The binding site on the target, a PAS domain-containing protein from an unclassified Flavobacterium, posed a problem of mixed chemistry. It was formed largely by β-strands, with nonpolar side chains lying among amides and charges of both signs. A helical binder had to cover the nonpolar surface without leaving the neighboring polar groups buried and unpaired.

Target sequence: MGILKGPDHVYELANELYLQLIDKRDIIGKTVKEVLPELETQGIFEILDTVYRTGETFSANEMLIKLDRYGNGKLVDAYLNFIYQAHRDANNNIDGILFFANDVTEQVLSRKKSKKEKKCIRI

Starting binder sequence: MSRRRLLRRFRRRMRRAYREVARRYGLPPASGRDREFFRAMGENVIFSVETEAEFEAQVEILADQVRSVFEARARAA

Predicted starting complex, target first:
């Protein structure tokens, strides 16, 4: 969970759980594009821009996102629940984005395994 | 427990976490936007969990995230 500021989506605040999710450190003051360039081809920057422009909250459940967690160019699959909400100043002008992201990969994979086991039992 | 009851319980728990921070830092009650954010979090959680035990575990984790982030925002102000 954290806060992005401005039209270029600069990390102003990010908690420990978010840093662990993306497996990165020292992101404050950098843009999302600088920290997670792999998101550009996955439609995430378009979503951030739309939320910033319109003020409409975006929410996704179990969305497959590919992350360069190890910094080696190999993308790792992650299933994320995430929310982007416009952050507003005292004048009700959009000045950023409040974000939440939760890694639900274990839940998704466990559910898929359970369904497969049930199908194998029923012949 | 129904999806509506789980969502109501989740939202109440997140509002409680916010109030703990608000009391410490003299903040106003949660805004309509903050409550909308808590609703969206609850909908995400309820979508992914299969049992009440999983739900309660997520509530604890997310309440801690709400306290952590809103406390940091209050201190930066």
């Amino acid at each position: 969970m954290g806060i992005l500021k401005g039209p270029d989506h600069v990390y102003e605040l990010a908690n420990e759980l978010y840093l662990q999710l993306i497996d990165k450190r020292d992101i404050i003051g950098k843009t999302v594009k600088e920290v997670l360039p792999e998101l550009e081809t996955q439609g995430i920057f378009e979503i951030l821009d739309t939320v910033y422009r319109t003020g409409e909250t975006f929410s996704a459940n179990e969305m497959l996102i590919k992350l360069d967690r190890y910094g080696n160019g190999k993308l790792v699959d992650a299933y994320l629940n995430f929310i982007y909400q416009a952050h507003r100043d005292a004048n009700n002008n959009i000045d950023g984005i409040l974000f939440f992201a939760n890694d639900v990969t274990e839940q998704v994979l466990s559910r898929k395994k359970s369904k497969k086991e049930k199908k194998c039992i029923r012949i | 427990m129904s999806r509506r009851r789980l969502l109501r319980r989740f939202r109440r728990r997140m509002r409680r976490a916010y109030r703990e921070v608000a009391r410490r830092y003299g903040l106003p009650p949660a805004s309509g936007r903050d409550r909308e954010f808590f609703r969206a979090m609850g909908e995400n959680v309820i979508f992914s969990v299969e049992t009440e035990a999983e739900f309660e575990a997520q509530v604890e984790i997310l309440a801690d995230q709400v306290r952590s982030v809103f406390e940091a925002r209050a201190r930066a102000a």

The 77-residue minibinder met this site with its second and third helices. All structures, and all verdicts on whether binding rose, fell or held, came from computation rather than measurement. Each step edited the best design so far, called the reference, and was compared with it. Edited positions always belong to the binder.

## Step 1: R33E, F37Y and S48R

All three edits lay in helix 2. R33 had packed against the target's like-charged R88 and hydrogen bonded to its N92 and, through the backbone, Q85. F37 had rested on target residues M1, I83, Q85, L98 and F100, while S48 had hydrogen bonded to E62 and N81 and touched V104.

Predicted affinity fell sharply. The variant could not be placed reliably on the target, so its contacts were unknown. Burying a tyrosine hydroxyl or rearranging the charges could each have been costly.

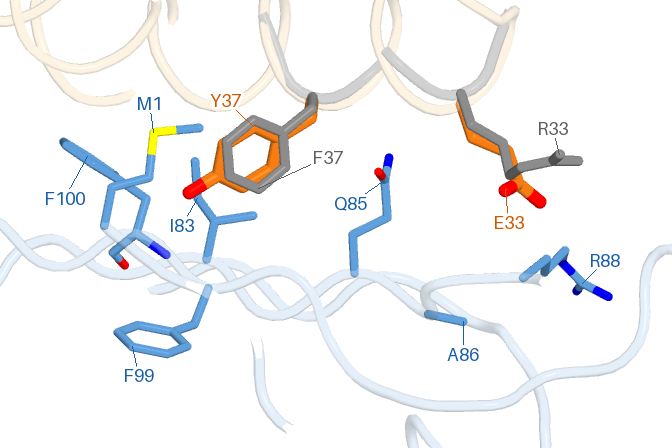
F37Y and R33E, laid onto the reference pose near target M1, I83, Q85, R88 and F100, with old side chains gray, new ones orange and target residues blue. These views use one predicted model apiece and draw its polar contacts as dashes; the text follows the consensus of the predictions, so the two can differ.

## Step 2: F70L

F70, in helix 3, had packed against the target's M1. With leucine in its place, the design scored below the reference. L70 made no persistent contact with the target, which suggested that the smaller side chain could not reach the methionine as the ring had.

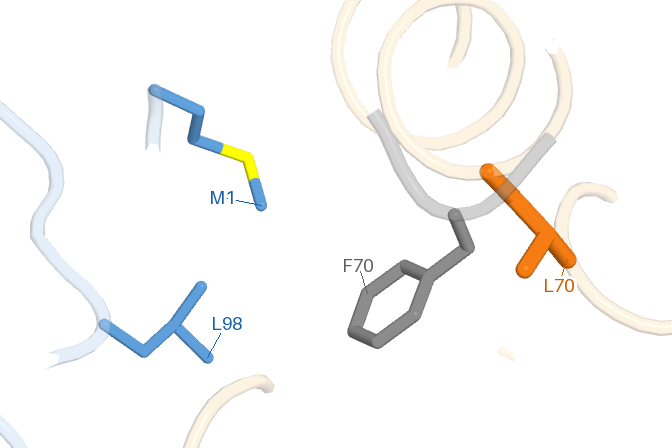
F70L beside target M1 and L98.

## Step 3: M41F, E43M and Q58E

In helix 2, M41 had lain against the target's I83 and F100, and E43 had only grazed N61. Q58, in helix 3, had hydrogen bonded to the target's N102.

By the model, this variant was far less likely to bind, and no dependable complex emerged. A rigid ring may have fitted poorly where methionine could flex, although the other edits could equally have been responsible.

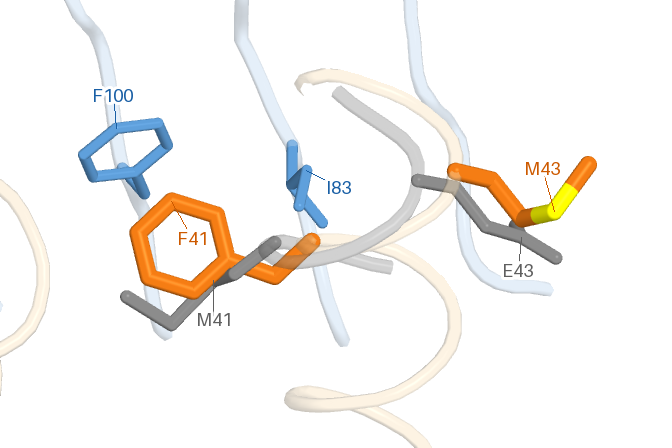
M41F and E43M, with target I83 and F100.

## Step 4: E36L, F37Y and A72L

E36, in helix 2, had made marginal contact with the target's T57 and Q85. Its neighbor F37 had covered the patch around I83, L98 and F100, and A72, in helix 3, had touched the target's L13.

The combination ranked much worse, with no trustworthy binding geometry. It shared F37Y with step 1, which cast suspicion on the added hydroxyl without isolating its effect.

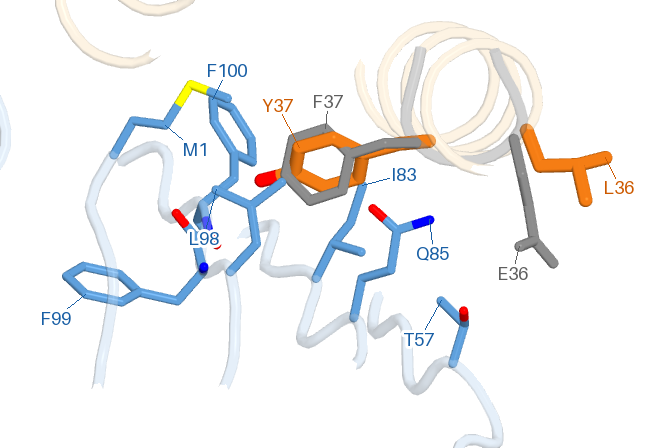
F37Y and E36L among target residues including T57, I83, Q85, L98 and F100.

## Step 5: S48R

This step made one edit from step 1 on its own. The small S48 had hydrogen bonded to the target's E62 and N81, next to V104.

Predicted binding was greatly reduced, and the model found no convincing placement. This edit was therefore sufficient to produce a loss like that in step 1. Although the target's E62 offered an opposite charge, its R111 also lay nearby, so repulsion or crowding of the long cationic side chain was a plausible cause.

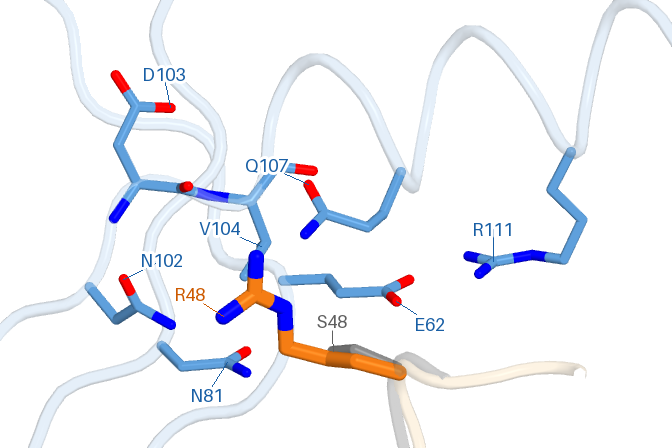
S48R laid onto the reference pose, near target E62, N81, V104, Q107 and R111.

## Step 6: A72R

The methyl group of A72 had packed on L13, a strand residue of the target. The arginine variant ranked worse. R72 retained that packing and added a hydrogen bond to the backbone of the target's A14, so the contacts did not explain the decline. One possibility was that the bond failed to repay the cost of restraining and partly desolvating arginine.

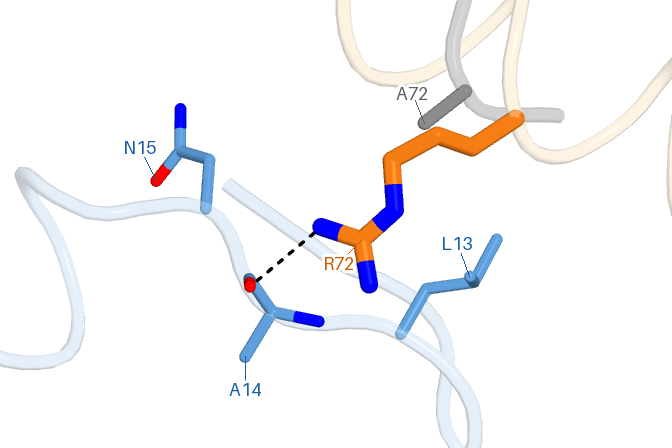
A72R next to target L13, A14 and N15.

## Step 7: F37V, N44Q and F47H

These edits ran along helix 2, beginning with F37 on its largely nonpolar patch. N44 had packed on the target's N81 and I83 and hydrogen bonded to S59, to the A60 backbone and, through its own backbone, to N81. F47 had lain against the target's N61 and E62.

The variant scored far below the reference. V37 touched only Q85. Q44 exchanged the S59 bond for one to the backbone of the target's F82, and H47 kept the packing partners of phenylalanine. The binder's Q65 also lost its bond to the target's N15. The vacated nonpolar patch seemed the likeliest cause, since valine is much shorter than phenylalanine.

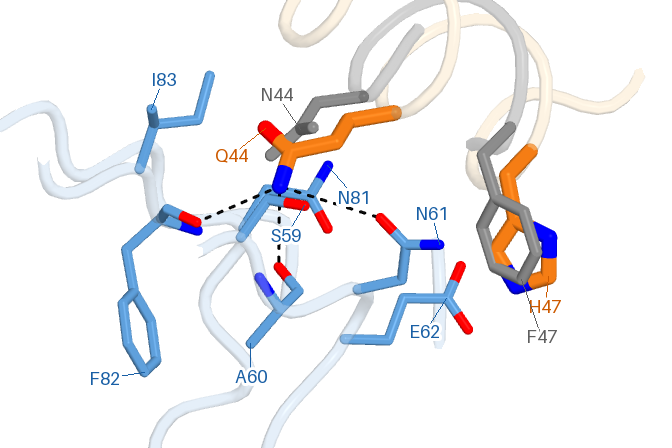
N44Q and F47H, with target S59 to E62 and N81 to I83.

## Step 8: E43K, L62F and F70D

E43 had sat at the fringe of the interface, by the target's N61. In helix 3, L62 had packed on the target's F100, and F70 on its M1.

A large fall in predicted affinity followed. K43 remained peripheral, and F62 touched both F100 and N102, but the binder's Q58 lost its hydrogen bond to N102. D70 had no lasting partner on the target. As in step 2, removing the ring at 70 may have hurt, and the bulkier F62 may have disturbed Q58.

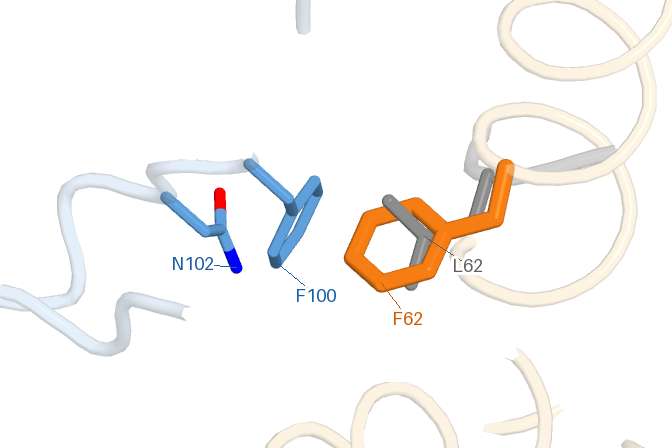
L62F beside target F100 and N102.

## Step 9: F37K, F47K and S48Y

F37 had occupied the nonpolar patch, F47 had covered the target's N61 and E62, and S48 had bonded to E62 and N81. Replacing all three made binding much less likely, by the model, and left the binder's position unresolved. Lysine at 37 would have brought a charge onto hydrophobic surface, and tyrosine at 48 a bulky ring into a polar spot, but their effects could not be separated.

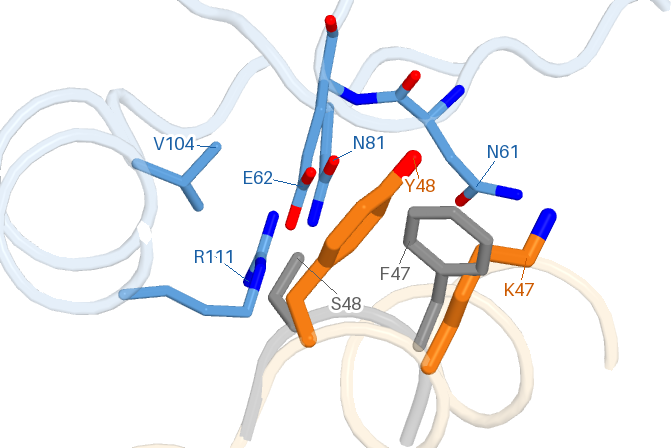
S48Y and F47K laid onto the reference pose, near target N61, E62, N81, V104 and R111.

## Step 10: F37I, E43H and V69H

F37 was edited again, together with E43, which had scarcely reached the target's N61. V69, in helix 3, had packed against the target's M1 and N15.

The design ranked far worse. I37 touched Q85 and L98 but not M1, I83 or F100, and the binder's N44 also came away from I83. H43 stayed marginal, while H69 lay on the target's M1 and G2. Together with step 7, this suggested that a branched aliphatic side chain could not cover the patch as a flat ring did.

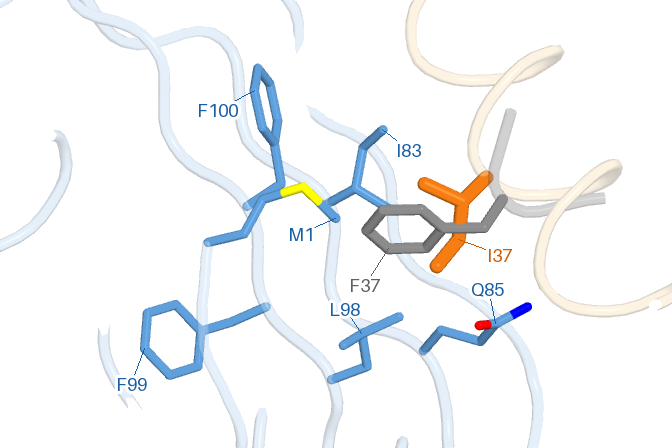
F37I with target M1, I83, Q85 and L98 to F100.

## Step 11: F47R

The ring of F47 had packed on the target's N61 and E62. Arginine there reduced predicted binding. R47 touched only N61 and formed no salt bridge with E62. Elsewhere, the binder's N44 lost its packing on I83, S48 its bond to E62, and Q65 its bond to N15. These scattered losses pointed to a shift in how the binder sat.

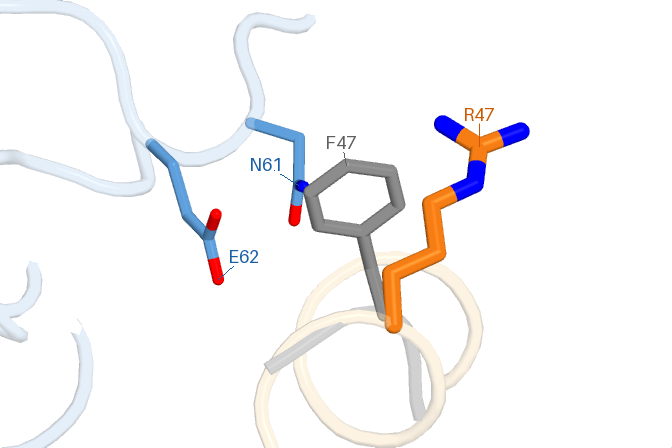
F47R beside target N61 and E62.

## Step 12: N44Q, F47H and Q65E

Two edits from step 7 returned, at N44, which had bonded to the target's S59, A60 and N81, and at F47, which had covered N61 and E62. Q65, in helix 3, had packed on the target's M1 and L17 and hydrogen bonded to N15.

Predicted affinity rose, and this variant became the reference. Q44 bonded to the backbones of A60 and F82, and H47 packed on N61 and E62. E65 kept contact with N15 and L17 and gained a hydrogen bond to the M1 backbone. Better pairing with backbone groups may have helped, though no edit could be credited alone. The result also strengthened the case against F37V in step 7.

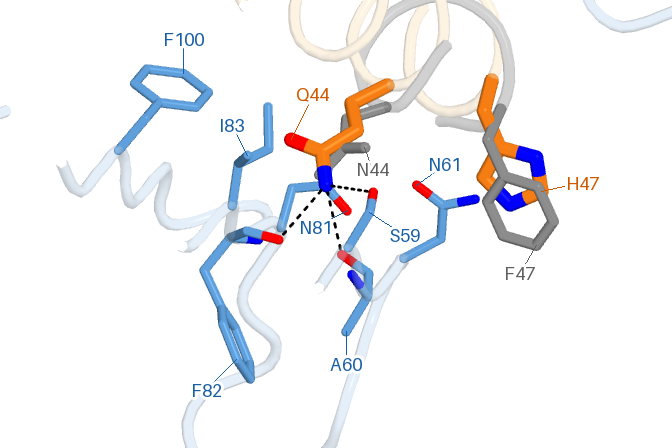
N44Q and F47H near target S59, A60, N61, N81, F82 and I83.

## Step 13: A40S

A40, in helix 2, had touched the target's I83. With serine, predicted binding was essentially unchanged, and the reference was retained. S40 packed on the same residue and formed no hydrogen bond to the target, so the hydroxyl appeared to be tolerated without contributing.

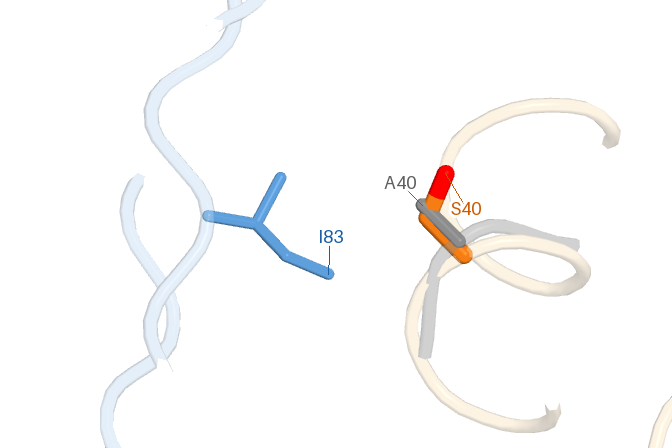
A40S against target I83.

## Step 14: M41K, I61L and V69N

M41 had packed on the target's I83 and F100. In helix 3, I61 had only brushed the target's L17, and V69 had lain by M1 and N15.

This variant scored well below the reference, a large loss that left no credible model of the complex. Placing a charge at 41 and an amide at 69 probably weakened nonpolar packing, although neither was tested separately.

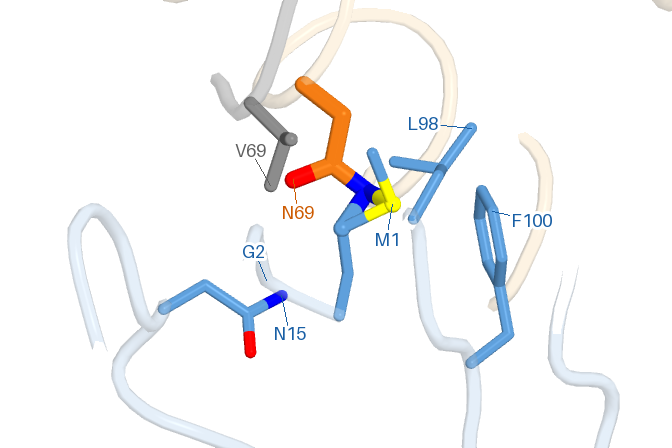
V69N with target M1, G2, N15, L98 and F100.

## Step 15: S48E

In the current reference, S48 had retained only its hydrogen bond to the target's N81. Glutamate improved predicted binding and was carried forward.

E48 kept that bond, packed on E62, N81 and V104, and formed a salt bridge with the target's R111. The binder's F37 also gained contact with F99. The salt bridge apparently outweighed the nearby like charge of E62. This reading also fitted step 5, where arginine would have set a positive charge near R111.

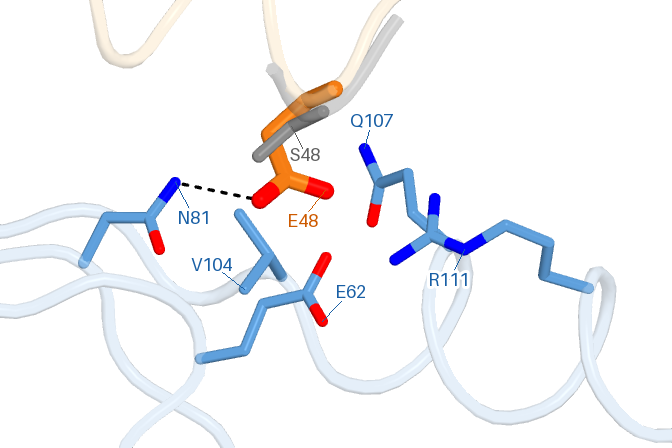
S48E among target E62, N81, V104, Q107 and R111.

## Step 16: R33H, A40L and R73Q

R33 had lain against the target's like-charged R88, with a backbone hydrogen bond to Q85. A40 had touched the target's I83, and R73, in helix 3, its I3.

The variant ranked better and replaced the reference. H33 kept the Q85 bond and hydrogen bonded to R88. L40 packed on S59 as well as I83, and Q73 added a hydrogen bond to H87. The binder's E36 gained bonds to T57 and Q85, and its V66 reached M1. Relief of charge repulsion and fuller packing were both plausible contributors, in unknown proportions.

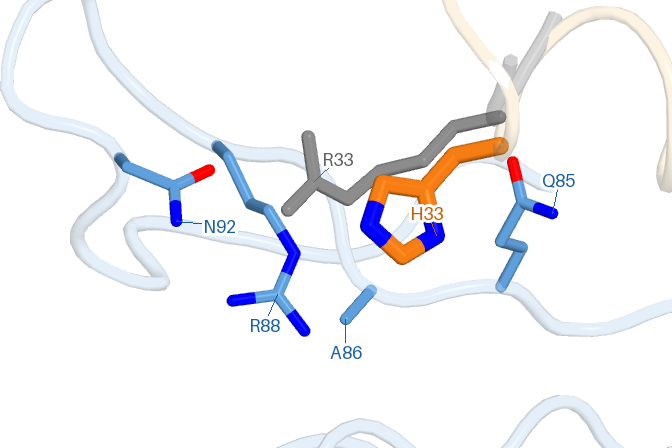
R33H near target Q85, A86, R88 and N92.

## The final design and the target's preferences

The design from step 16 was the best overall. It carried R33H, A40L, N44Q, F47H, S48E, Q65E and R73Q, ranked far better than the start, and had a confidently modelled interface.

Final binder sequence: MSRRRLLRRFRRRMRRAYREVARRYGLPPASGHDREFFRLMGEQVIHEVETEAEFEAQVEILADEVRSVFEAQARAA

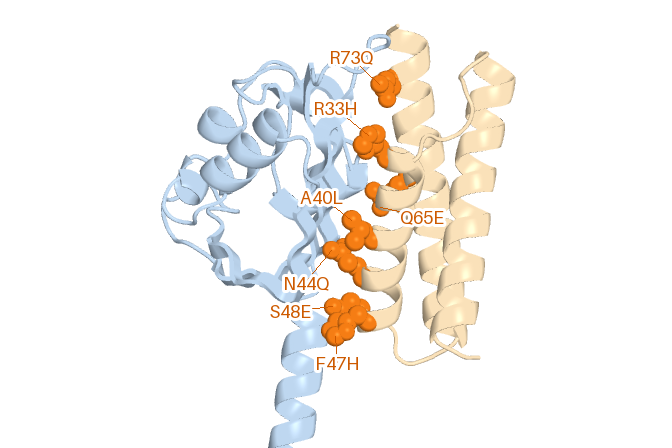
The final complex, with the target pale blue, the binder pale orange and side chains that differ from the start as orange spheres.

The predictions favored a nonpolar center, with binder F37, L40, M41 and L62 covering the target's I83, L98 and F100, and V66 and V69 against M1. Every variant lacking F37 or M41 ranked far worse, though always with other edits present. Single edits supported keeping A72 and F70, although F70 was not among the final contacts.

Around that center, the predictions favored polar groups with specific partners. The clearest was glutamate at 48, paired with the target's R111. Support for the others came only from combinations: Q44 and E65 bonding to target backbone, H33 to R88, H47 to E62, and Q73 to H87. The model disfavored arginine at 47, 48 and 72, and, less certainly, shorter or more polar side chains at 37 and charged ones at 41.